The target is a PadR family transcriptional regulator from the Rhizobium/Agrobacterium group.

Target sequence: MADSIQVQLRKGALDLCVLAVLSRGESYSYEIASTLVAAVGMGEGTIYPLMRRMQNDGLVATRLVESSSGPPRKYYRLTPLGQTVFEAHRSDWRSFATAVDTLLKDIG

Starting minibinder: SLRAQREATKEQISITVDEAEPAYHRVKHAESRGEDSAALRAILERYYELLRRLRERERALEAALQ

Nothing here was tested in an assay; every structure and every effect on binding is a model's prediction.

Problem: What does R26E+Y48F+R55E do to the starting binder?

Solution: Predicted affinity falls sharply, and the variant cannot be placed reliably on the target. The binder's R26 and R55 formed salt bridges with the target's E44 and E66, so both reversals likely turn attraction into repulsion. The binder's Y48, which lay against the target's G70 and P71, also loses its hydroxyl. The starting design stays.

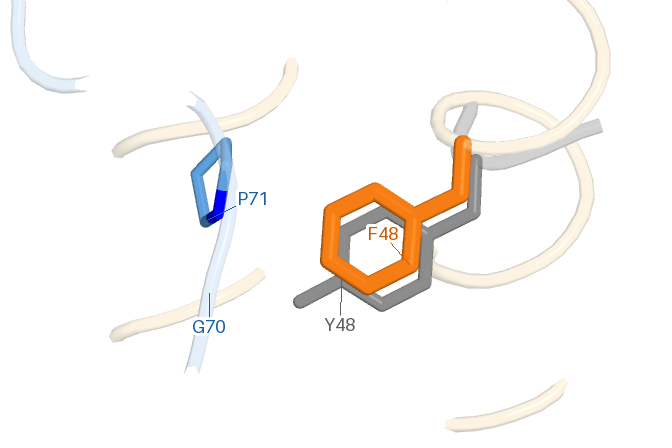
Y48F beside the target's G70 and P71, with the old side chain in gray, the new one in orange and target residues in blue. The close-ups each come from a single predicted structure, whose polar contacts are dashed; only those that persist from model to model count as bonds in the text.

Problem: How does the starting design respond to A20E+E21A+R55K?

Solution: The set is expected to reduce affinity, and the binding position becomes uncertain. The binder's E21 hydrogen bonded to the target's S29 and K74 backbone, which an alanine side chain cannot do. A20E puts a charge where a methyl group met the target's P71, while R55K keeps its charge but changes shape. Any of these could contribute.

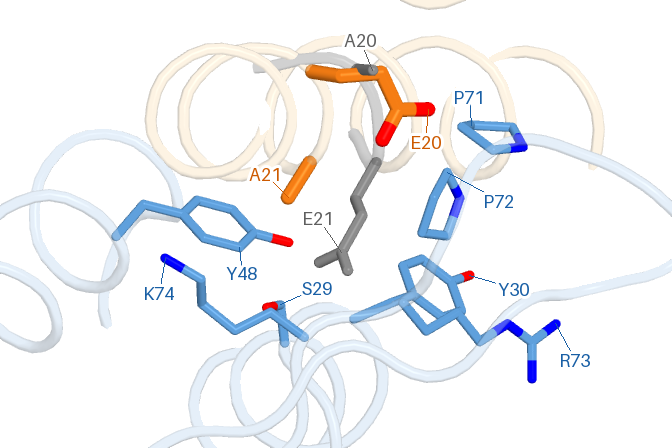
E21A and A20E near the target's S29, P71 and K74.

Problem: What happens with I13V+P22G+R55L?

Solution: This trio is predicted to be very harmful, leaving no trustworthy complex. The binder's I13 only grazed the target's L64, but P22 rested on the target's Y48, and glycine offers little surface and tends to loosen a helix. Leucine at binder position 55 cannot keep the salt bridge to the target's E66.

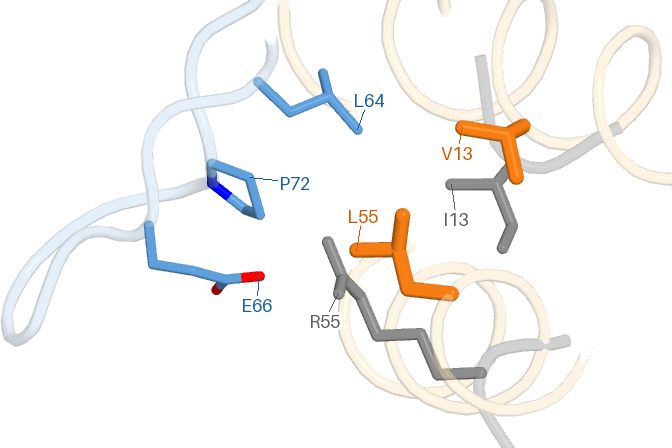
R55L and I13V with the target's L64, E66 and P72.

Problem: What is the effect of E21D+L51H, one edit in each binder helix?

Solution: Predicted affinity falls. The binder's D21 gives up the glutamate's bond to the target's K74 backbone but hydrogen bonds to the target's Y28, S29, Y48 and Y30 backbone. The binder's H51 leans on the target's P72, which leucine only brushed. These contacts do not explain the decline, though burying polar groups may cost more than their bonds repay.

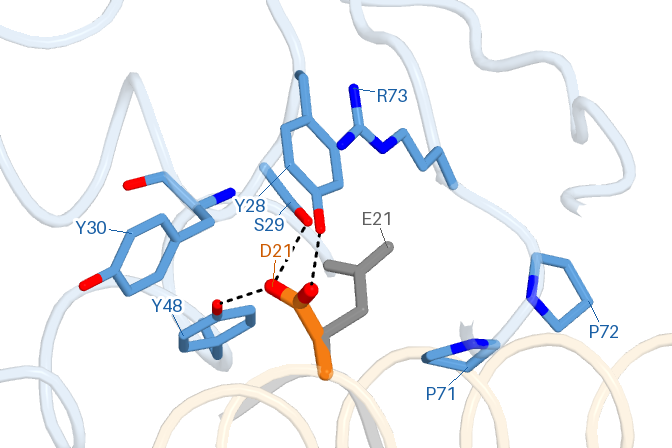
E21D among the target's Y28, S29, Y30 and Y48.

Problem: How does E11Q+E21S fare in the binder's first helix?

Solution: The pair is expected to enhance affinity, and it becomes the best design so far. The binder's S21 loses the glutamate's hydrogen bonds and only skims the target's Y28, S29, P71 and P72. The binder's Q11 now grazes the target's N56, and its I15 settles against the target's R52. Perhaps a small, neutral, polar residue is easier to bury at position 21 than an acid, although both edits remove a charge and neither is tested alone.

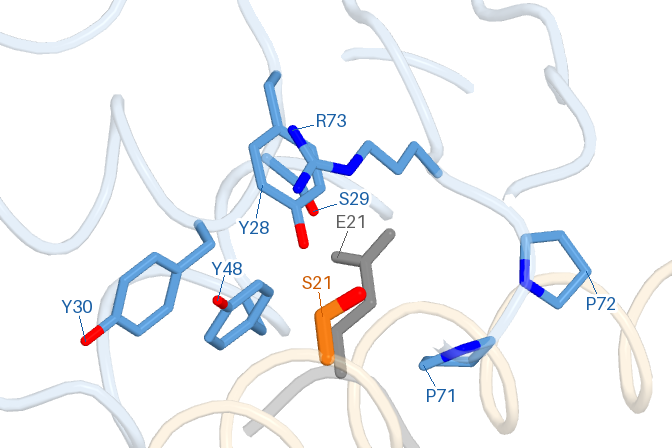
E21S near the target's Y28, S29, P71 and P72.

Problem: With Q11 and S21 in place, what comes of I13V+A20V+R55Y?

Solution: These edits are predicted to be harmful. The binder's two valines keep much the same contacts as before, but Y55 trades the salt bridge with the target's E66 for a glancing touch. The binder's Y24 and Y48 also stop resting against the target's S69 and G70, respectively, suggesting a looser fit along that loop.

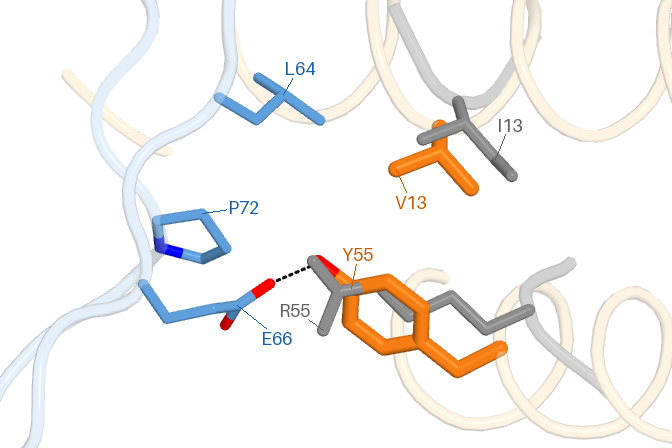
R55Y and I13V beside the target's L64, E66 and P72.

Problem: What do two larger rings, P22F+Y24W, do to the best design so far?

Solution: Predicted affinity drops. The binder's F22 keeps proline's contacts with the target's Y30 and Y48 and adds S29, A33 and E44. The binder's W24 still covers the target's S69, G70 and P71 and bonds to the S69 backbone, but loses tyrosine's other hydrogen bond to that serine. The interface broadens overall, so contacts give no clear reason for the result.

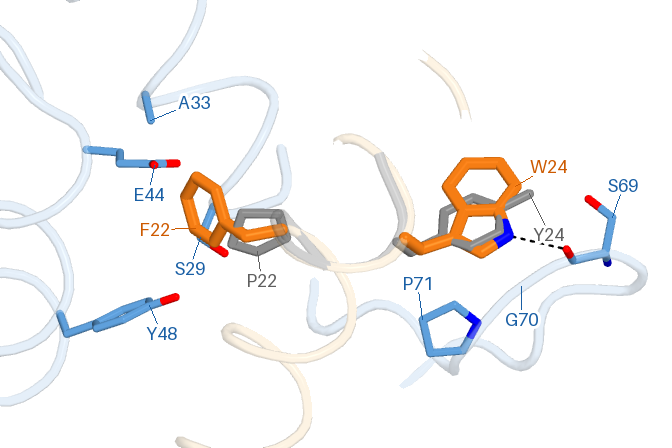
Y24W by the target's S69, G70 and P71, and P22F by its A33, E44 and Y48.

Problem: What follows from Q11E+Y24L?

Solution: The pair is expected to reduce affinity greatly, and the model finds no dependable placement. Q11E restores the binder's original acid. Y24L removes a ring that lay across the target's S69, G70 and P71 and hydrogen bonded to S69. Leucine offers neither a flat face nor a polar group, which plausibly matters here.

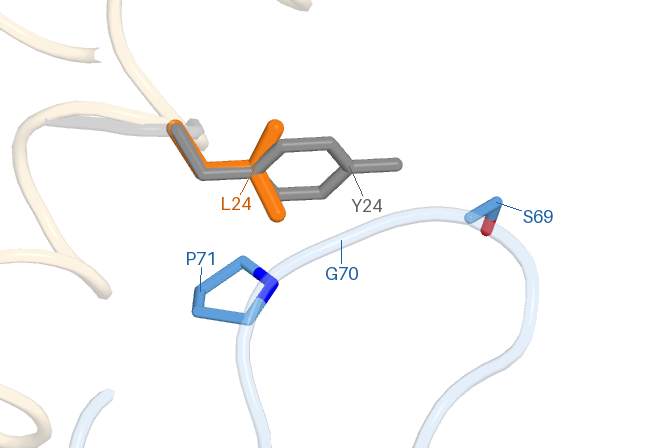
Y24L, overlaid on the earlier design's pose, with the target's S69, G70 and P71.

Problem: How does the binder take V17D+S21F+Y24S?

Solution: Predicted affinity plunges, and the arrangement of the complex is unresolved. The binder's V17 sat against the target's L64 and K74, and aspartate puts a charge beside that leucine. Phenylalanine may crowd the space that the binder's S21 occupied, while serine at position 24 is probably too small to cover the target's loop.

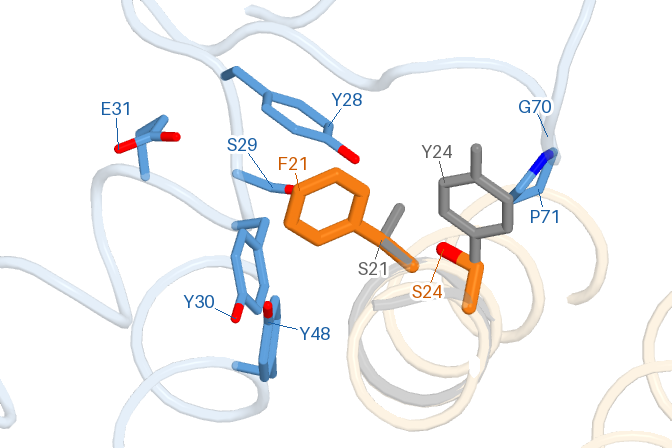
Y24S and S21F, overlaid on the earlier design's pose, near the target's Y28, S29, G70 and P71.

Problem: What about two leucines, Q11L+H25L?

Solution: They are predicted to be strongly harmful, with no convincing bound structure. The binder's Q11 had only slight contact with the target's N56. Its H25 did more, hydrogen bonding to the target's Y28 and lying against Y30. Leucine cannot make that bond, so H25L is the likelier culprit.

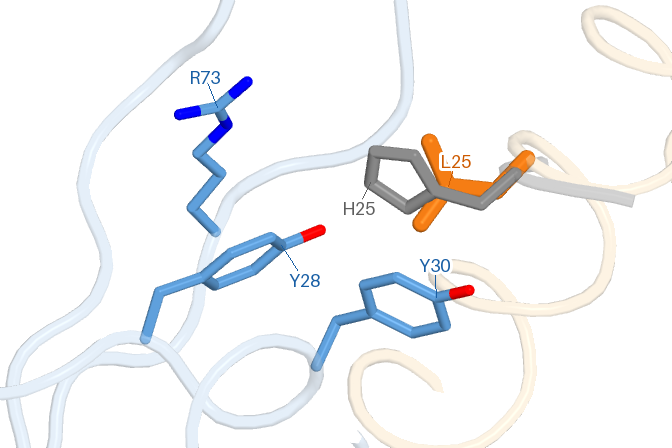
H25L with the target's Y28, Y30 and R73.

Problem: Where does D18Y+H25L+Y48D lead?

Solution: Predicted affinity falls steeply, and the binder has no settled position. Its D18 formed a salt bridge with the target's K74 and a hydrogen bond with Y76, and tyrosine replaces that compact acid with a bulky, neutral ring. The other edits remove the binder's rings from the target's Y30 and P71, disturbing three sites at once.

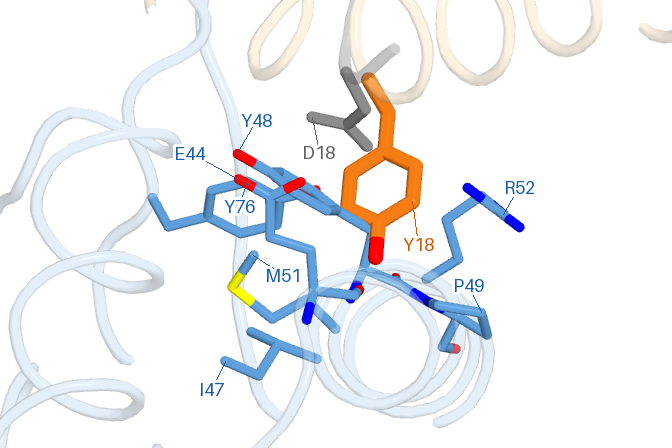
D18Y, overlaid on the earlier design's pose, among the target's Y48, R52 and Y76.

Problem: What is the result of V17A+Y24W+H29N?

Solution: Predicted affinity rises, and all three edits join the best design so far. The binder's A17 meets the target's P72, where valine met L64 and K74. The binder's W24 still covers the target's S69, G70 and P71 and bonds to the S69 backbone, while its N29 comes within light reach of the target's Y30.

The binder's D18 and S21 gain hydrogen bonds to the target's S29 and Y28, respectively, though its S14 loses a backbone bond to the target's K74 and its P22 leaves the target's Y48. The smaller alanine may let the helix reseat. Y24W also appeared in round 7, so any benefit from it seems to depend on context.

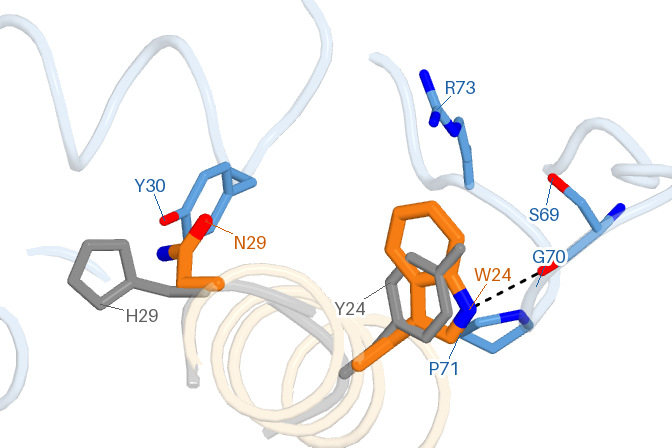
Y24W and H29N near the target's S69, G70, P71 and Y30.

Problem: Building on A17, W24 and N29, what does I13T+A20R+Y48Q do?

Solution: It is expected to reduce affinity severely, and no reliable complex emerges. The binder's A20 and Y48 both touched the target's P71. A long, charged arginine and a flexible glutamine probably suit that nonpolar ring less well. I13T alters only a marginal contact with the target's L64.

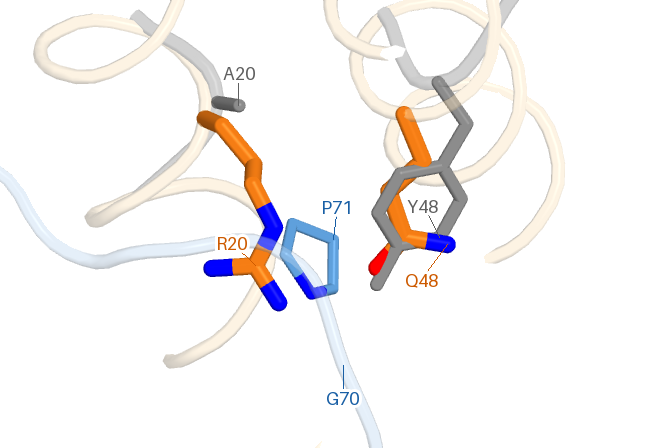
Y48Q and A20R beside the target's G70 and P71.

Problem: How does H25Y+R55M perform?

Solution: The pair is predicted to be very harmful, leaving the binding mode in doubt. Tyrosine is aromatic but longer than the binder's H25, and may not fit its place against the target's Y28 and Y30. Methionine has much of arginine's length but no charge to pair with the target's E66.

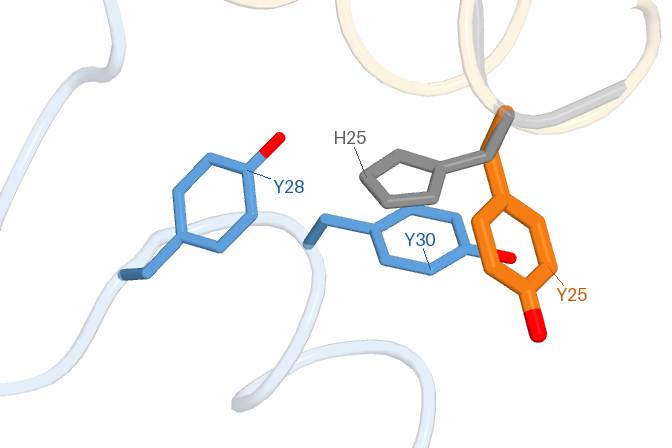
H25Y, overlaid on the earlier design's pose, with the target's Y28 and Y30.

Problem: What do the hydrophobic edits A20F+H25I bring?

Solution: Predicted affinity drops a long way, and the binder cannot be positioned with any certainty. Isoleucine cannot reproduce the hydrogen bond from the binder's H25 to the target's Y28. Phenylalanine may be too large for the space that the binder's A20 filled beside the target's P71.

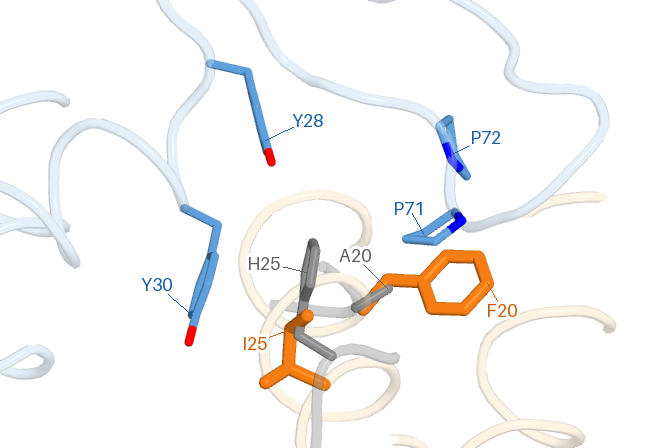
H25I and A20F near the target's Y28, Y30, P71 and P72.

Problem: What happens under D18G+Y48F+R55L?

Solution: The set is expected to reduce affinity substantially, with no credible placement. Glycine removes the side chain linking binder position 18 to the target's S29, Y76 and K74. With R55L also giving up the target's E66, two salt bridges go, so the mild Y48F edit cannot be judged separately.

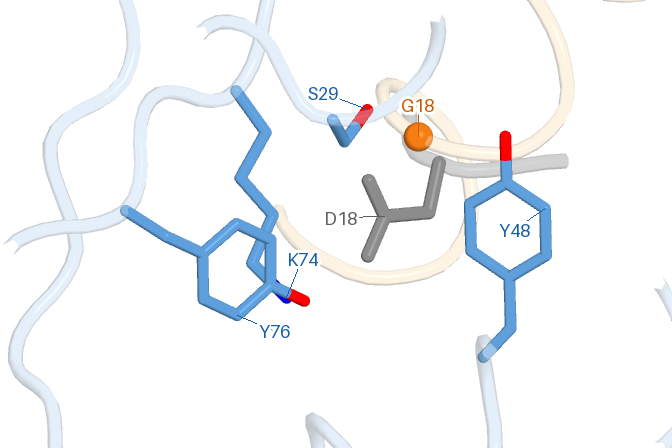
D18G, overlaid on the earlier design's pose, among the target's S29, Y48, K74 and Y76.

Problem: What does I15D+E19Y+P22F do along the binder's first helix?

Solution: It is predicted to be helpful, and all three edits are carried forward. The binder's D15 turns a simple contact with the target's R52 into a salt bridge. Its Y19 rests on the target's Y48, where glutamate had no lasting partner. Its F22 spans the target's Y30, A33, E44 and Y48, where proline reached only Y30.

The binder's S21 switches its hydrogen bond from the target's Y28 to the P72 backbone. The binder's N29 gains one to the target's Y30, while its R26 loses the salt bridge with the target's E44. Charge pairing and aromatic contact plausibly work together, since P22F brought no predicted gain alongside Y24W in round 7.

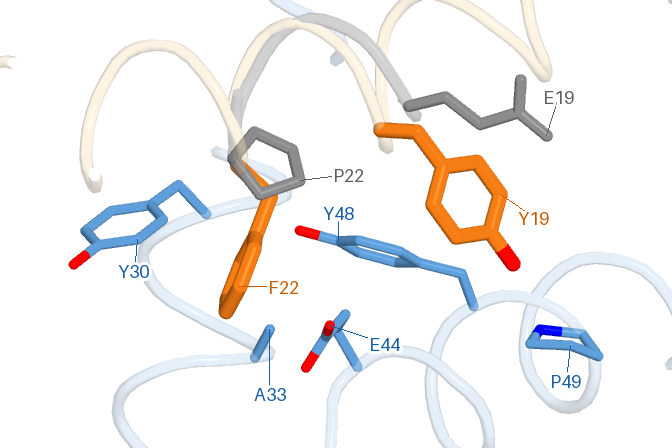
P22F and E19Y with the target's Y30, A33, E44 and Y48.

Problem: With D15, Y19 and F22 added, what is the effect of R46S+E62D in the binder's second helix?

Solution: Predicted affinity falls sharply. Neither position holds a consistent contact with the target before or after, and the binder's R26 even regains its salt bridge with the target's E44. The contacts do not account for this. Serine and aspartate favor helices less than the residues they replace, so the binder's own fold may suffer.

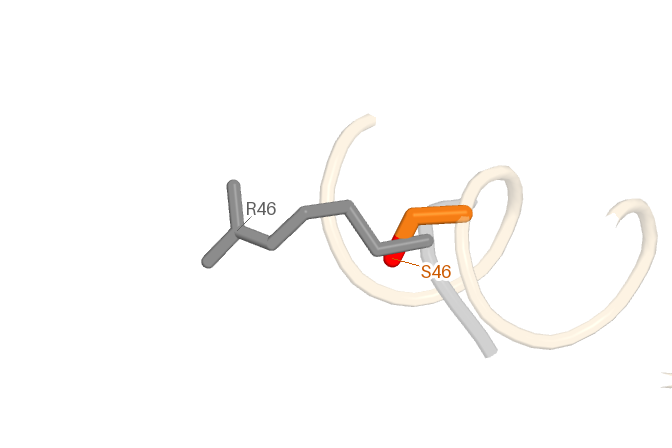
R46S, with no target residue close enough to be drawn.

Problem: How does A20L+Y48F+R55F compare with the best design so far?

Solution: It is predicted to be highly harmful. The binder's L20 and F48 still touch the target's P71, but F55 exchanges the salt bridge to the target's E66 for contact with L64. The binder's S21 and W24 lose their hydrogen bonds to the target's P72 and S69 backbones. Its F22 and R26 gain contacts, which apparently do not make up for the looser hold on the loop.

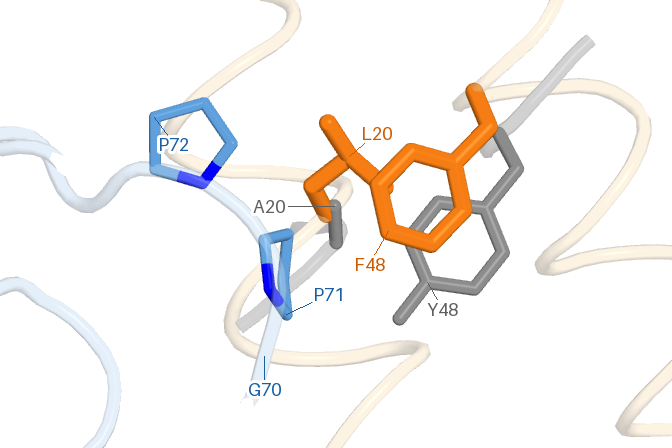
Y48F and A20L beside the target's G70, P71 and P72.

The best design overall comes from round 17 and carries E11Q+I15D+V17A+E19Y+E21S+P22F+Y24W+H29N. Its predicted affinity is far above that of the start, and its interface is modelled with confidence.

Final sequence: SLRAQREATKQQISDTADYASFAWHRVKNAESRGEDSAALRAILERYYELLRRLRERERALEAALQ

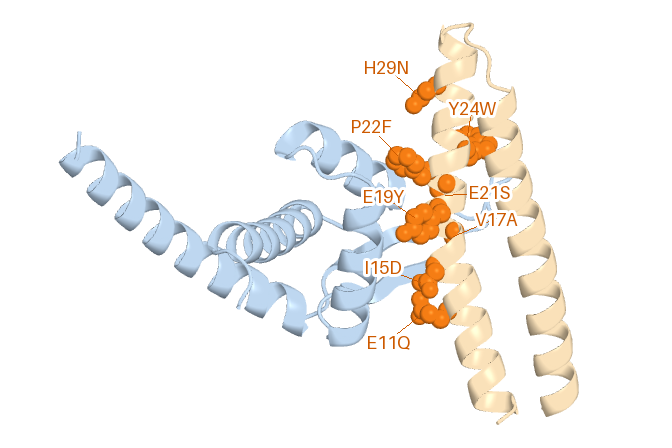
The whole final complex, with the target in pale blue, the binder in pale orange and the side chains that differ from the start as orange spheres.

Because edits always came in groups, the preferences of this target are inferences. The predictions favor matched charges at three binder positions: D15 for the target's R52, D18 for its K74 and nearby S29 and Y76, and R55 for its E66. The binder's S14 adds hydrogen bonds to that same K74.

They also favor rings on the binder. Y19 and F22 cover the target's Y48, with F22 extending to Y30. H25 meets the target's Y28 and Y30, and N29 bonds to the latter. Along the target's loop from S69 to P71, the predictions favor tryptophan or tyrosine at binder position 24, backed by the binder's Y48. Between these larger groups, they favor the small binder residues A17, A20 and S21.

The predictions argue against enlarging binder position 20, putting an acid or a bulky ring at 21, removing the ring at 24, or replacing the binder's D18, H25, Y48 or R55. They also advise care with binder positions away from the interface, such as 46 and 62, and against assuming that more contacts mean a better design.